Mutating a two-helix minibinder against a Psychroflexus HIRAN domain

The starting design was an 82-residue minibinder that laid two helices across its target, a HIRAN domain-containing protein from Psychroflexus. All structures and binding effects described here came from computation, not experiment.

Target sequence: MNSSCTAISPNASTMKTVTYEICDPSLFNQAASSINTKHQLHFSAALIKSDQSDYFTQHQTQPRMGSFVSLIYHNNHIKVVNETNTCLGYLPEKFLYLKDYLKLKIEFVGMITYQNNNDLMVDIMPL

Starting binder: MDESFLELLKEEFARSFRRFRREMRYYFRKYVKKAGDPELTRRYKRIYRRWGKRFYARFKRFGMKEAAEEAEEVLEEIEELQ

The binder's first helix ran from the target's loop around I35 and L41, across the strand bearing D123 to L127, and on to M111 and M65. The second helix rested on target F68, V109 and L127, with binder R43 and R54 forming salt bridges to target E83 and E107. Each variant was made from the best design so far, the incumbent, and compared with it.

Under R58K, in the second helix, predicted affinity went up. The arginine had only grazed target K105 to E107 and L127. With the binder slightly repositioned, the lysine lay against L127 and hydrogen-bonded to its backbone. Both side chains are positive, so the gain probably came from the fit of the shorter one. R58K was carried forward.

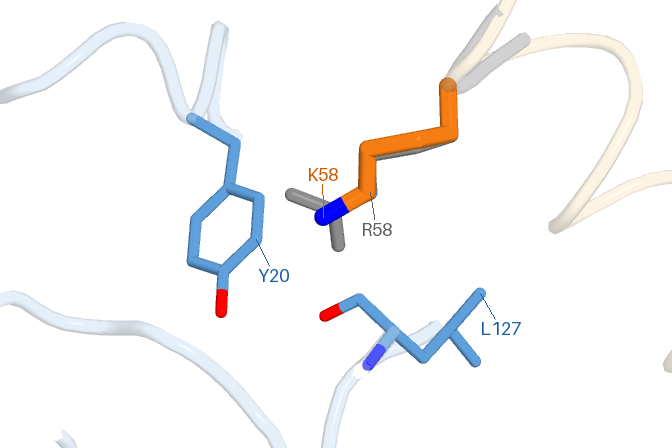
R58K near target Y20 and L127, with the old side chain in gray (overlaid on the new pose), the new one in orange and target residues in blue. Throughout, dashed lines are the polar contacts of just the one model drawn; a bond that most other predictions lack is treated as absent in the text.

Against the incumbent, the L8W variant won on predicted affinity by a wide margin. In the incumbent, this first-helix leucine had no stable partner. Tryptophan reached target K38, L41 and Y101, its broad ring apparently covering surface that leucine could not. The binder also resettled, bringing its L6 and L9 onto target F28. L8W was kept.

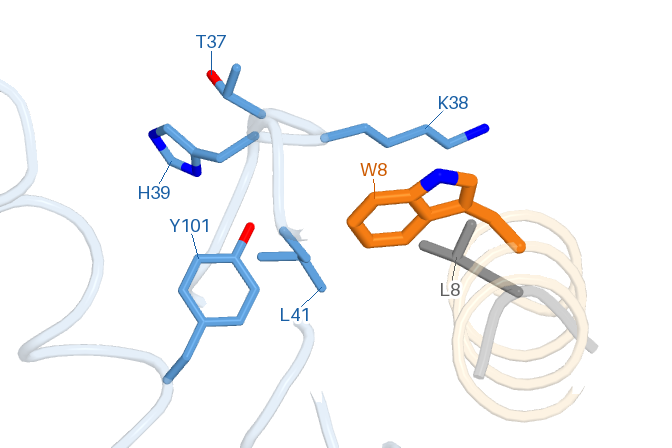
L8W with target T37, K38, H39, L41 and Y101.

Together, W8Y, S16F and E23A in the first helix strongly disfavored predicted binding. No reliable bound arrangement emerged, so there were no new contacts to read. The mutations had replaced the newly placed tryptophan, a serine hydrogen-bonded to the backbone of target P126, and a glutamate beside target M111. The blame could not be divided among them.

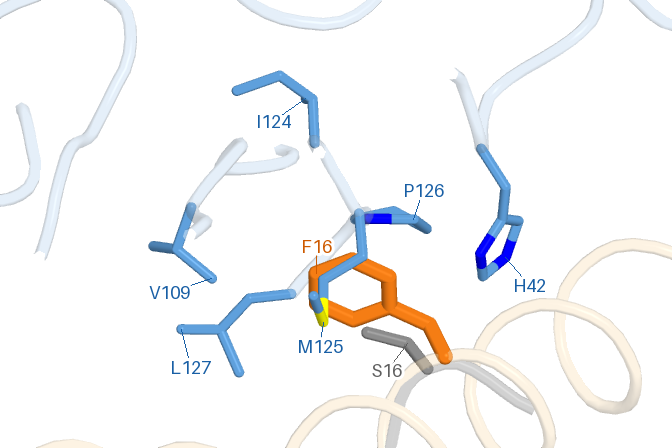
S16F, overlaid on the earlier pose, with target H42, M125, P126 and L127.

Predicted binding under S16H alone was severely impaired, and again the binder could not be placed with confidence. The serine had sat close against target M125 and P126. Two ring-shaped replacements had now accompanied large losses, suggesting that there was little room at this position.

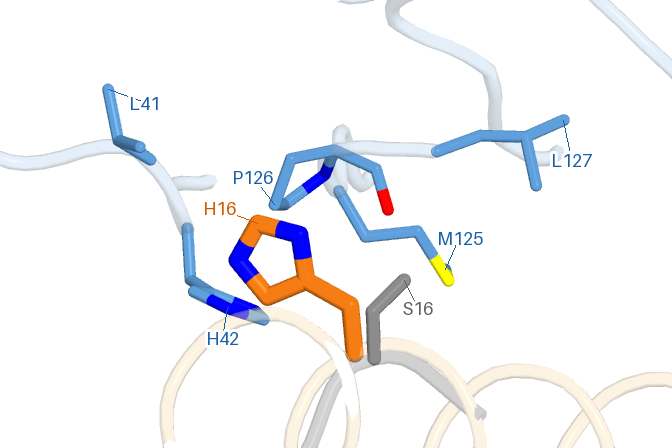
S16H, overlaid on the earlier pose, with target H42, M125 and P126.

Following E12Y, computed affinity fell sharply relative to the incumbent. This first-helix glutamate had hydrogen-bonded to target H42, whereas the tyrosine variant yielded no dependable complex. A bulky, neutral ring was presumably a poor substitute for a carboxylate beside that histidine.

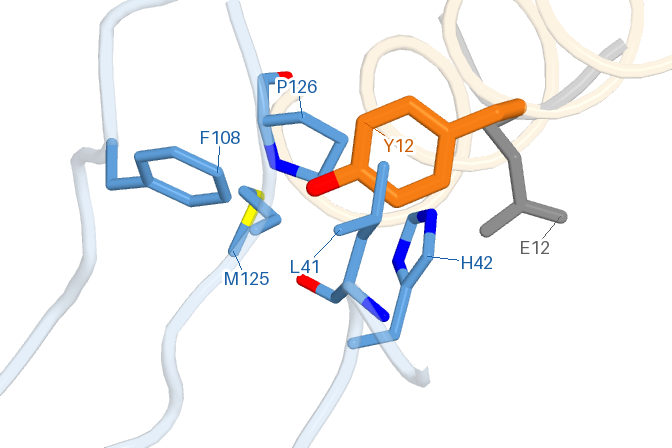
E12Y, overlaid on the earlier pose, with target L41, H42 and P126.

Under F13M, predicted affinity dropped steeply. The phenylalanine had joined the first helix to a nonpolar patch of target I106, P126 and L127, and with methionine the binder's position became uncertain. Methionine is also hydrophobic, so the patch seemed to need the shape and rigidity of the ring.

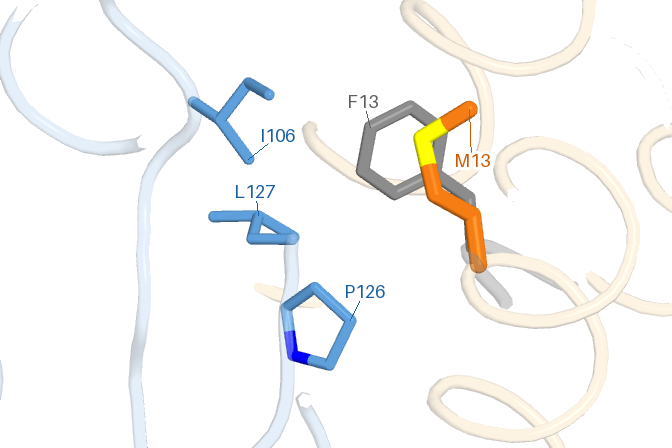
F13M with target I106, P126 and L127.

The F5W variant roughly tied with the incumbent on predicted affinity. Near the start of the first helix, tryptophan kept phenylalanine's contacts with target A32 and I35 and added F28. However, the binder moved, and contacts farther along the helix with target P126, M111 and G66 lapsed, perhaps cancelling the gain. F5 stayed.

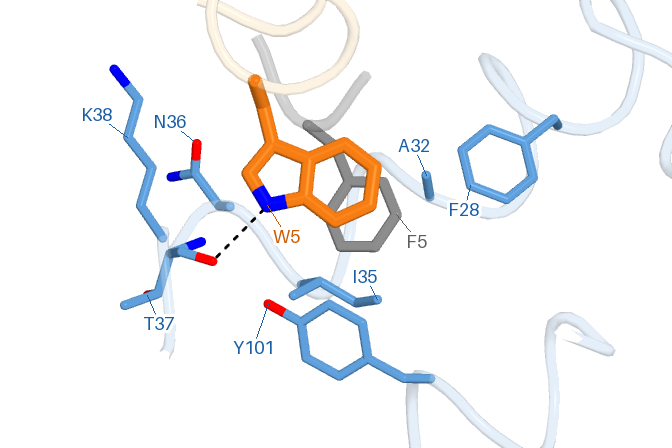
F5W with target F28, A32, I35 and Y101.

F62Y, late in the second helix, had a neutral influence on predicted binding. Phenylalanine had touched target F28, while tyrosine only skimmed M15, K16, T19 and Y20. The added hydroxyl found no steady partner, and contacts elsewhere were both made and lost. The mutation was not kept.

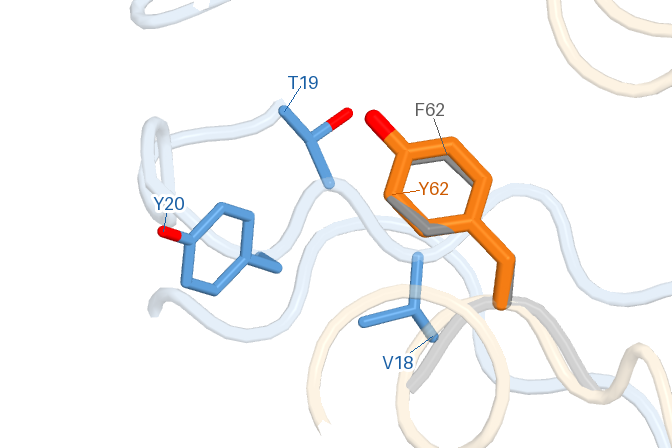
F62Y with target V18, T19 and Y20, the old binder overlaid on the new pose.

Predicted binding under F55W was improved. This second-helix phenylalanine had reached only target L127, but tryptophan extended to M125 as well, and binder F20 also came against M125. Fuller coverage of this nonpolar strand apparently outweighed a few contacts lost along the first helix. F55W joined the incumbent.

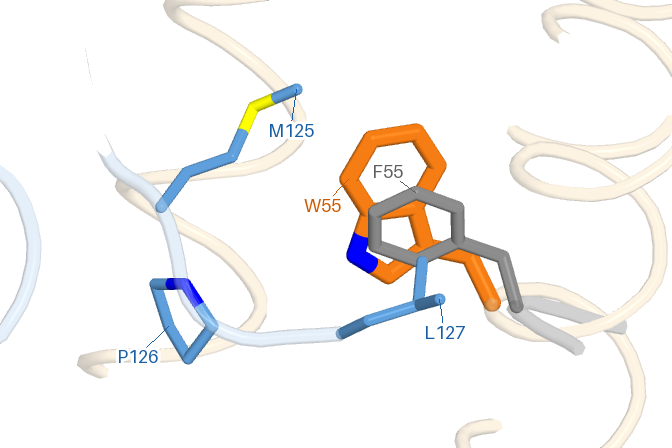
F55W with target M125, P126 and L127.

Following S4T, S16G and E23L, all in the first helix, computed affinity increased. Position 4 had no stable contact before or after. Glycine gave up serine's hydrogen bond to target H42 but took up less space. E23 had placed a negative charge near target D123, whereas leucine lay against D123 and M111 without that repulsion. As the binder shifted, its R19 gained a hydrogen bond to target S44. Relief of repulsion and a closer fit were both plausible, though neither was isolated. All three mutations were carried forward.

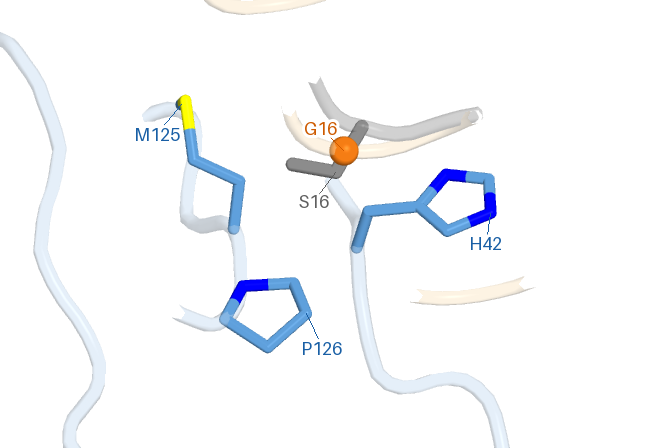
S16G with target H42, M125 and P126, the old binder overlaid on the new pose.

Under Y27F, Y44F and W51H, predicted affinity went far down. Binder Y27 had hydrogen-bonded to the backbone of target T113; phenylalanine, lacking the hydroxyl, lay toward M111 and M125 in a displaced complex. In the second helix, F44 lost touch with target F68. H51 kept F68 and bonded to E83 but gave up tryptophan's contacts with V109 and L127. Any of these losses could have contributed.

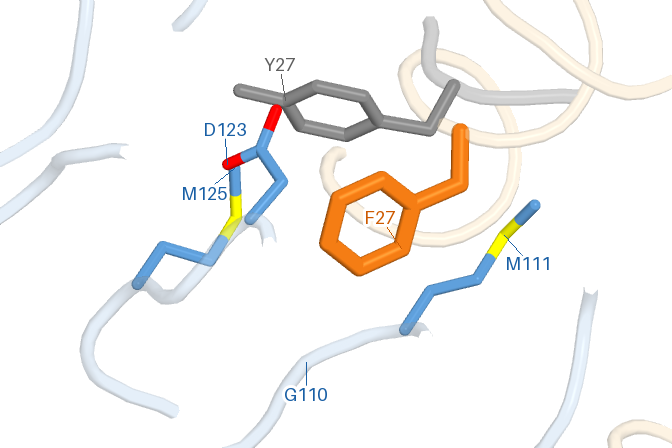
Y27F with target G110, M111, D123 and M125, the old binder overlaid on the new pose.

Against the incumbent, the R15K variant came out about even on predicted affinity. Both residues leaned from the first helix onto target H42, suggesting that either long, positive side chain would serve. R15 was retained.

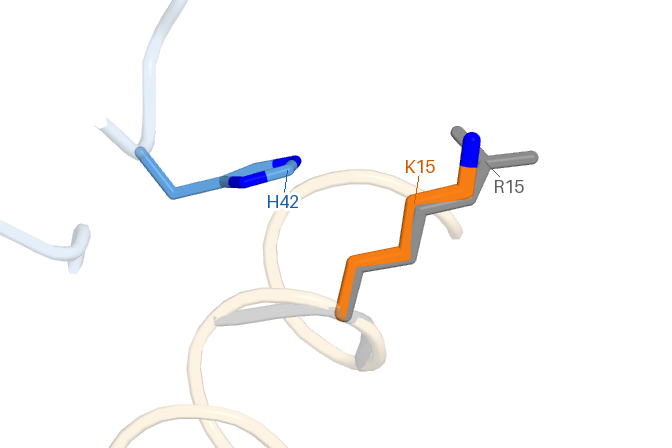
R15K with target H42, the old binder overlaid on the new pose.

Y44F on its own disfavored predicted binding. Tyrosine had rested against target F68, and phenylalanine again made no lasting contact. New polar contacts elsewhere did not compensate. The hydroxyl may have supplied reach or helped orient the ring, although no hydrogen bond from it to the target was seen. The loss was smaller than in the triple variant, implying that Y27F, W51H or both had added to that one.

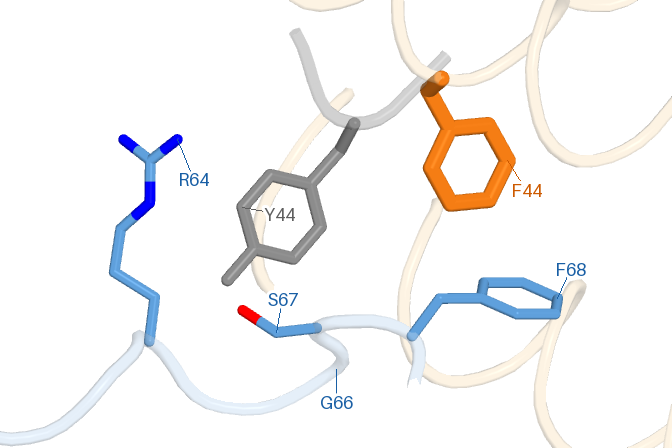
Y44F with target R64, G66, S67 and F68.

Predicted binding under D2E was preserved. At the binder's N-terminal tip, both acids merely brushed target F28, so a slightly longer side chain with the same charge had little to alter. D2 stayed.

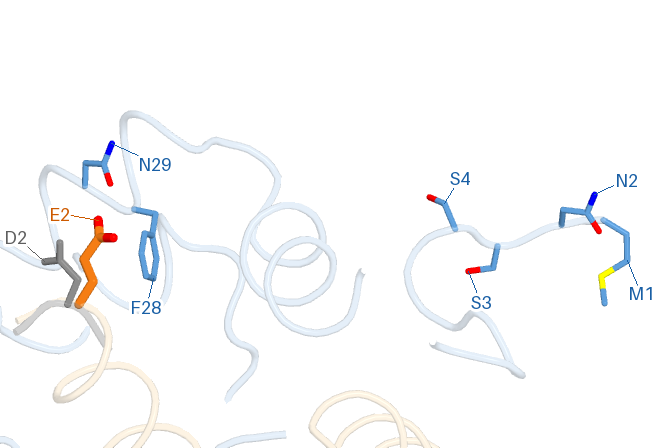
D2E with target F28, N29 and the target's N-terminal residues.

Following D2A, L9K and R43P, computed affinity decreased greatly. Alanine settled against target F28, but lysine lost leucine's nonpolar contact with target I106, and proline removed the salt bridge to target E83. The binder also slid, its R19 leaving target F43 and S44. A charge at a hydrophobic site and a proline within a helix were both likely liabilities, but were not tested separately.

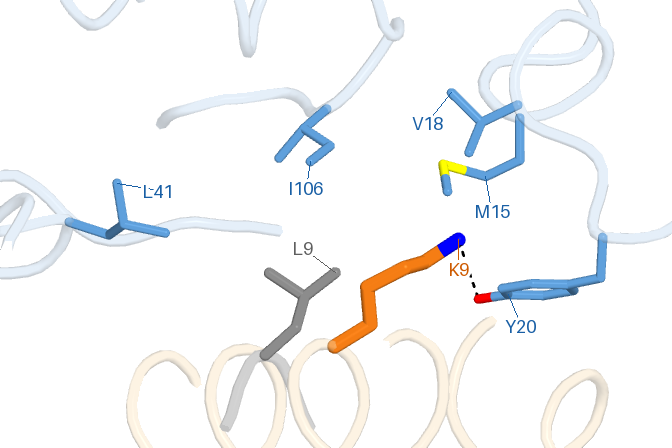
L9K with target V18, Y20, L41 and I106.

Under F62L, predicted affinity held steady. In this incumbent the phenylalanine touched target I22, while leucine met P25 and F28 instead, and the first helix traded some contacts for others. As with F62Y, the position appeared tolerant, and F62 remained.

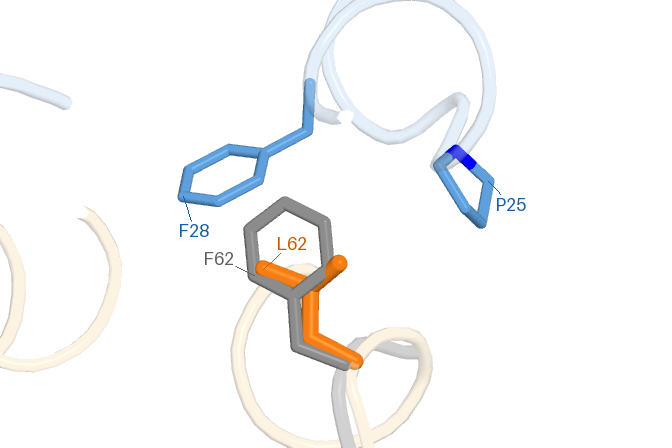
F62L with target P25 and F28, the old binder overlaid on the new pose.

The M24S variant matched the incumbent on predicted affinity. This first-helix methionine had scarcely reached target M111, and serine was similarly marginal near F68 and M111. Although the binder moved, there was probably little direct contact to lose. The mutation was set aside.

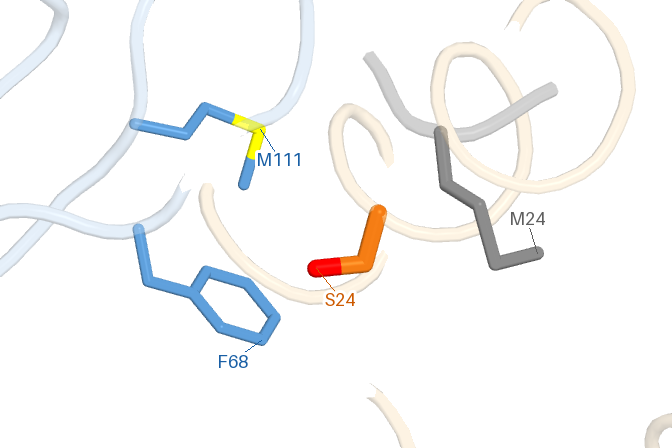
M24S with target F68 and M111.

R43K, R54G and F62W, all in the second helix, together left predicted binding about the same. Lysine maintained the salt bridge to target E83, glycine lost the one to E107, and tryptophan found no stable partner. The E107 bridge thus looked dispensable, though new first-helix contacts with target K38, L41 and H42 may have masked a cost. None of the three was kept.

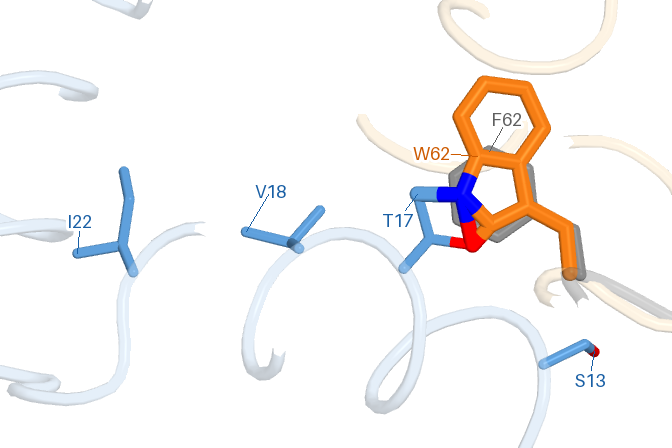
F62W with target S13, T17, V18 and I22.

Predicted binding under F20L was impaired. The phenylalanine had spanned target M111 and M125 from the first helix, while leucine reached only M125. The binder shifted, and its Y48 and W55 lost contact with target M111 and P126 respectively. An aromatic face probably suited the space between these methionines better than a smaller, branched side chain.

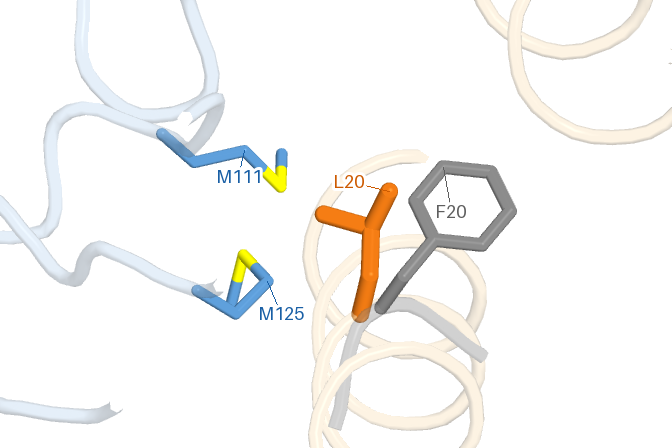
F20L with target M111 and M125, the old binder overlaid on the new pose.

The best design overall therefore carried S4T, L8W, S16G, E23L, F55W and R58K. It had a confidently modelled interface and was predicted to bind far better than the starting design.

Final binder: MDETFLEWLKEEFARGFRRFRRLMRYYFRKYVKKAGDPELTRRYKRIYRRWGKRWYAKFKRFGMKEAAEEAEEVLEEIEELQ

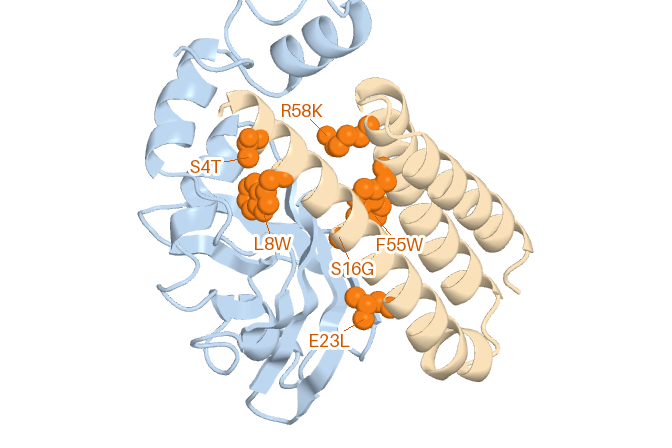
The final complex, with the target in pale blue, the binder in pale orange and side chains differing from the start as orange spheres.

Against this target, the predictions favored large aromatic side chains on nonpolar surfaces: binder W8 by target L41 and Y101, F13 on I106, P126 and L127, F20 across M111 and M125, and W55 along M125 to L127. They also favored keeping binder Y44 on target F68 and, on evidence from combined mutations, W51 beside it, L9 on target I106 and Y27 at the T113 backbone.

Among polar residues, the preferred designs had binder E12 at target H42, a positive residue at 43 facing target E83, and lysine at 58, although its backbone hydrogen bond did not persist in the final model. A very small residue at 16 and a nonpolar one at 23, near target D123, were favored as part of one combined change. Binder positions 2, 5, 15, 24 and 62 tolerated the substitutions tried without a predicted gain. The predictions argued against rings at 12 or 16, against replacing the rings at 13 or 20 with aliphatic side chains, against removing the hydroxyl at 44 and, less directly, against charge at 9 or proline at 43.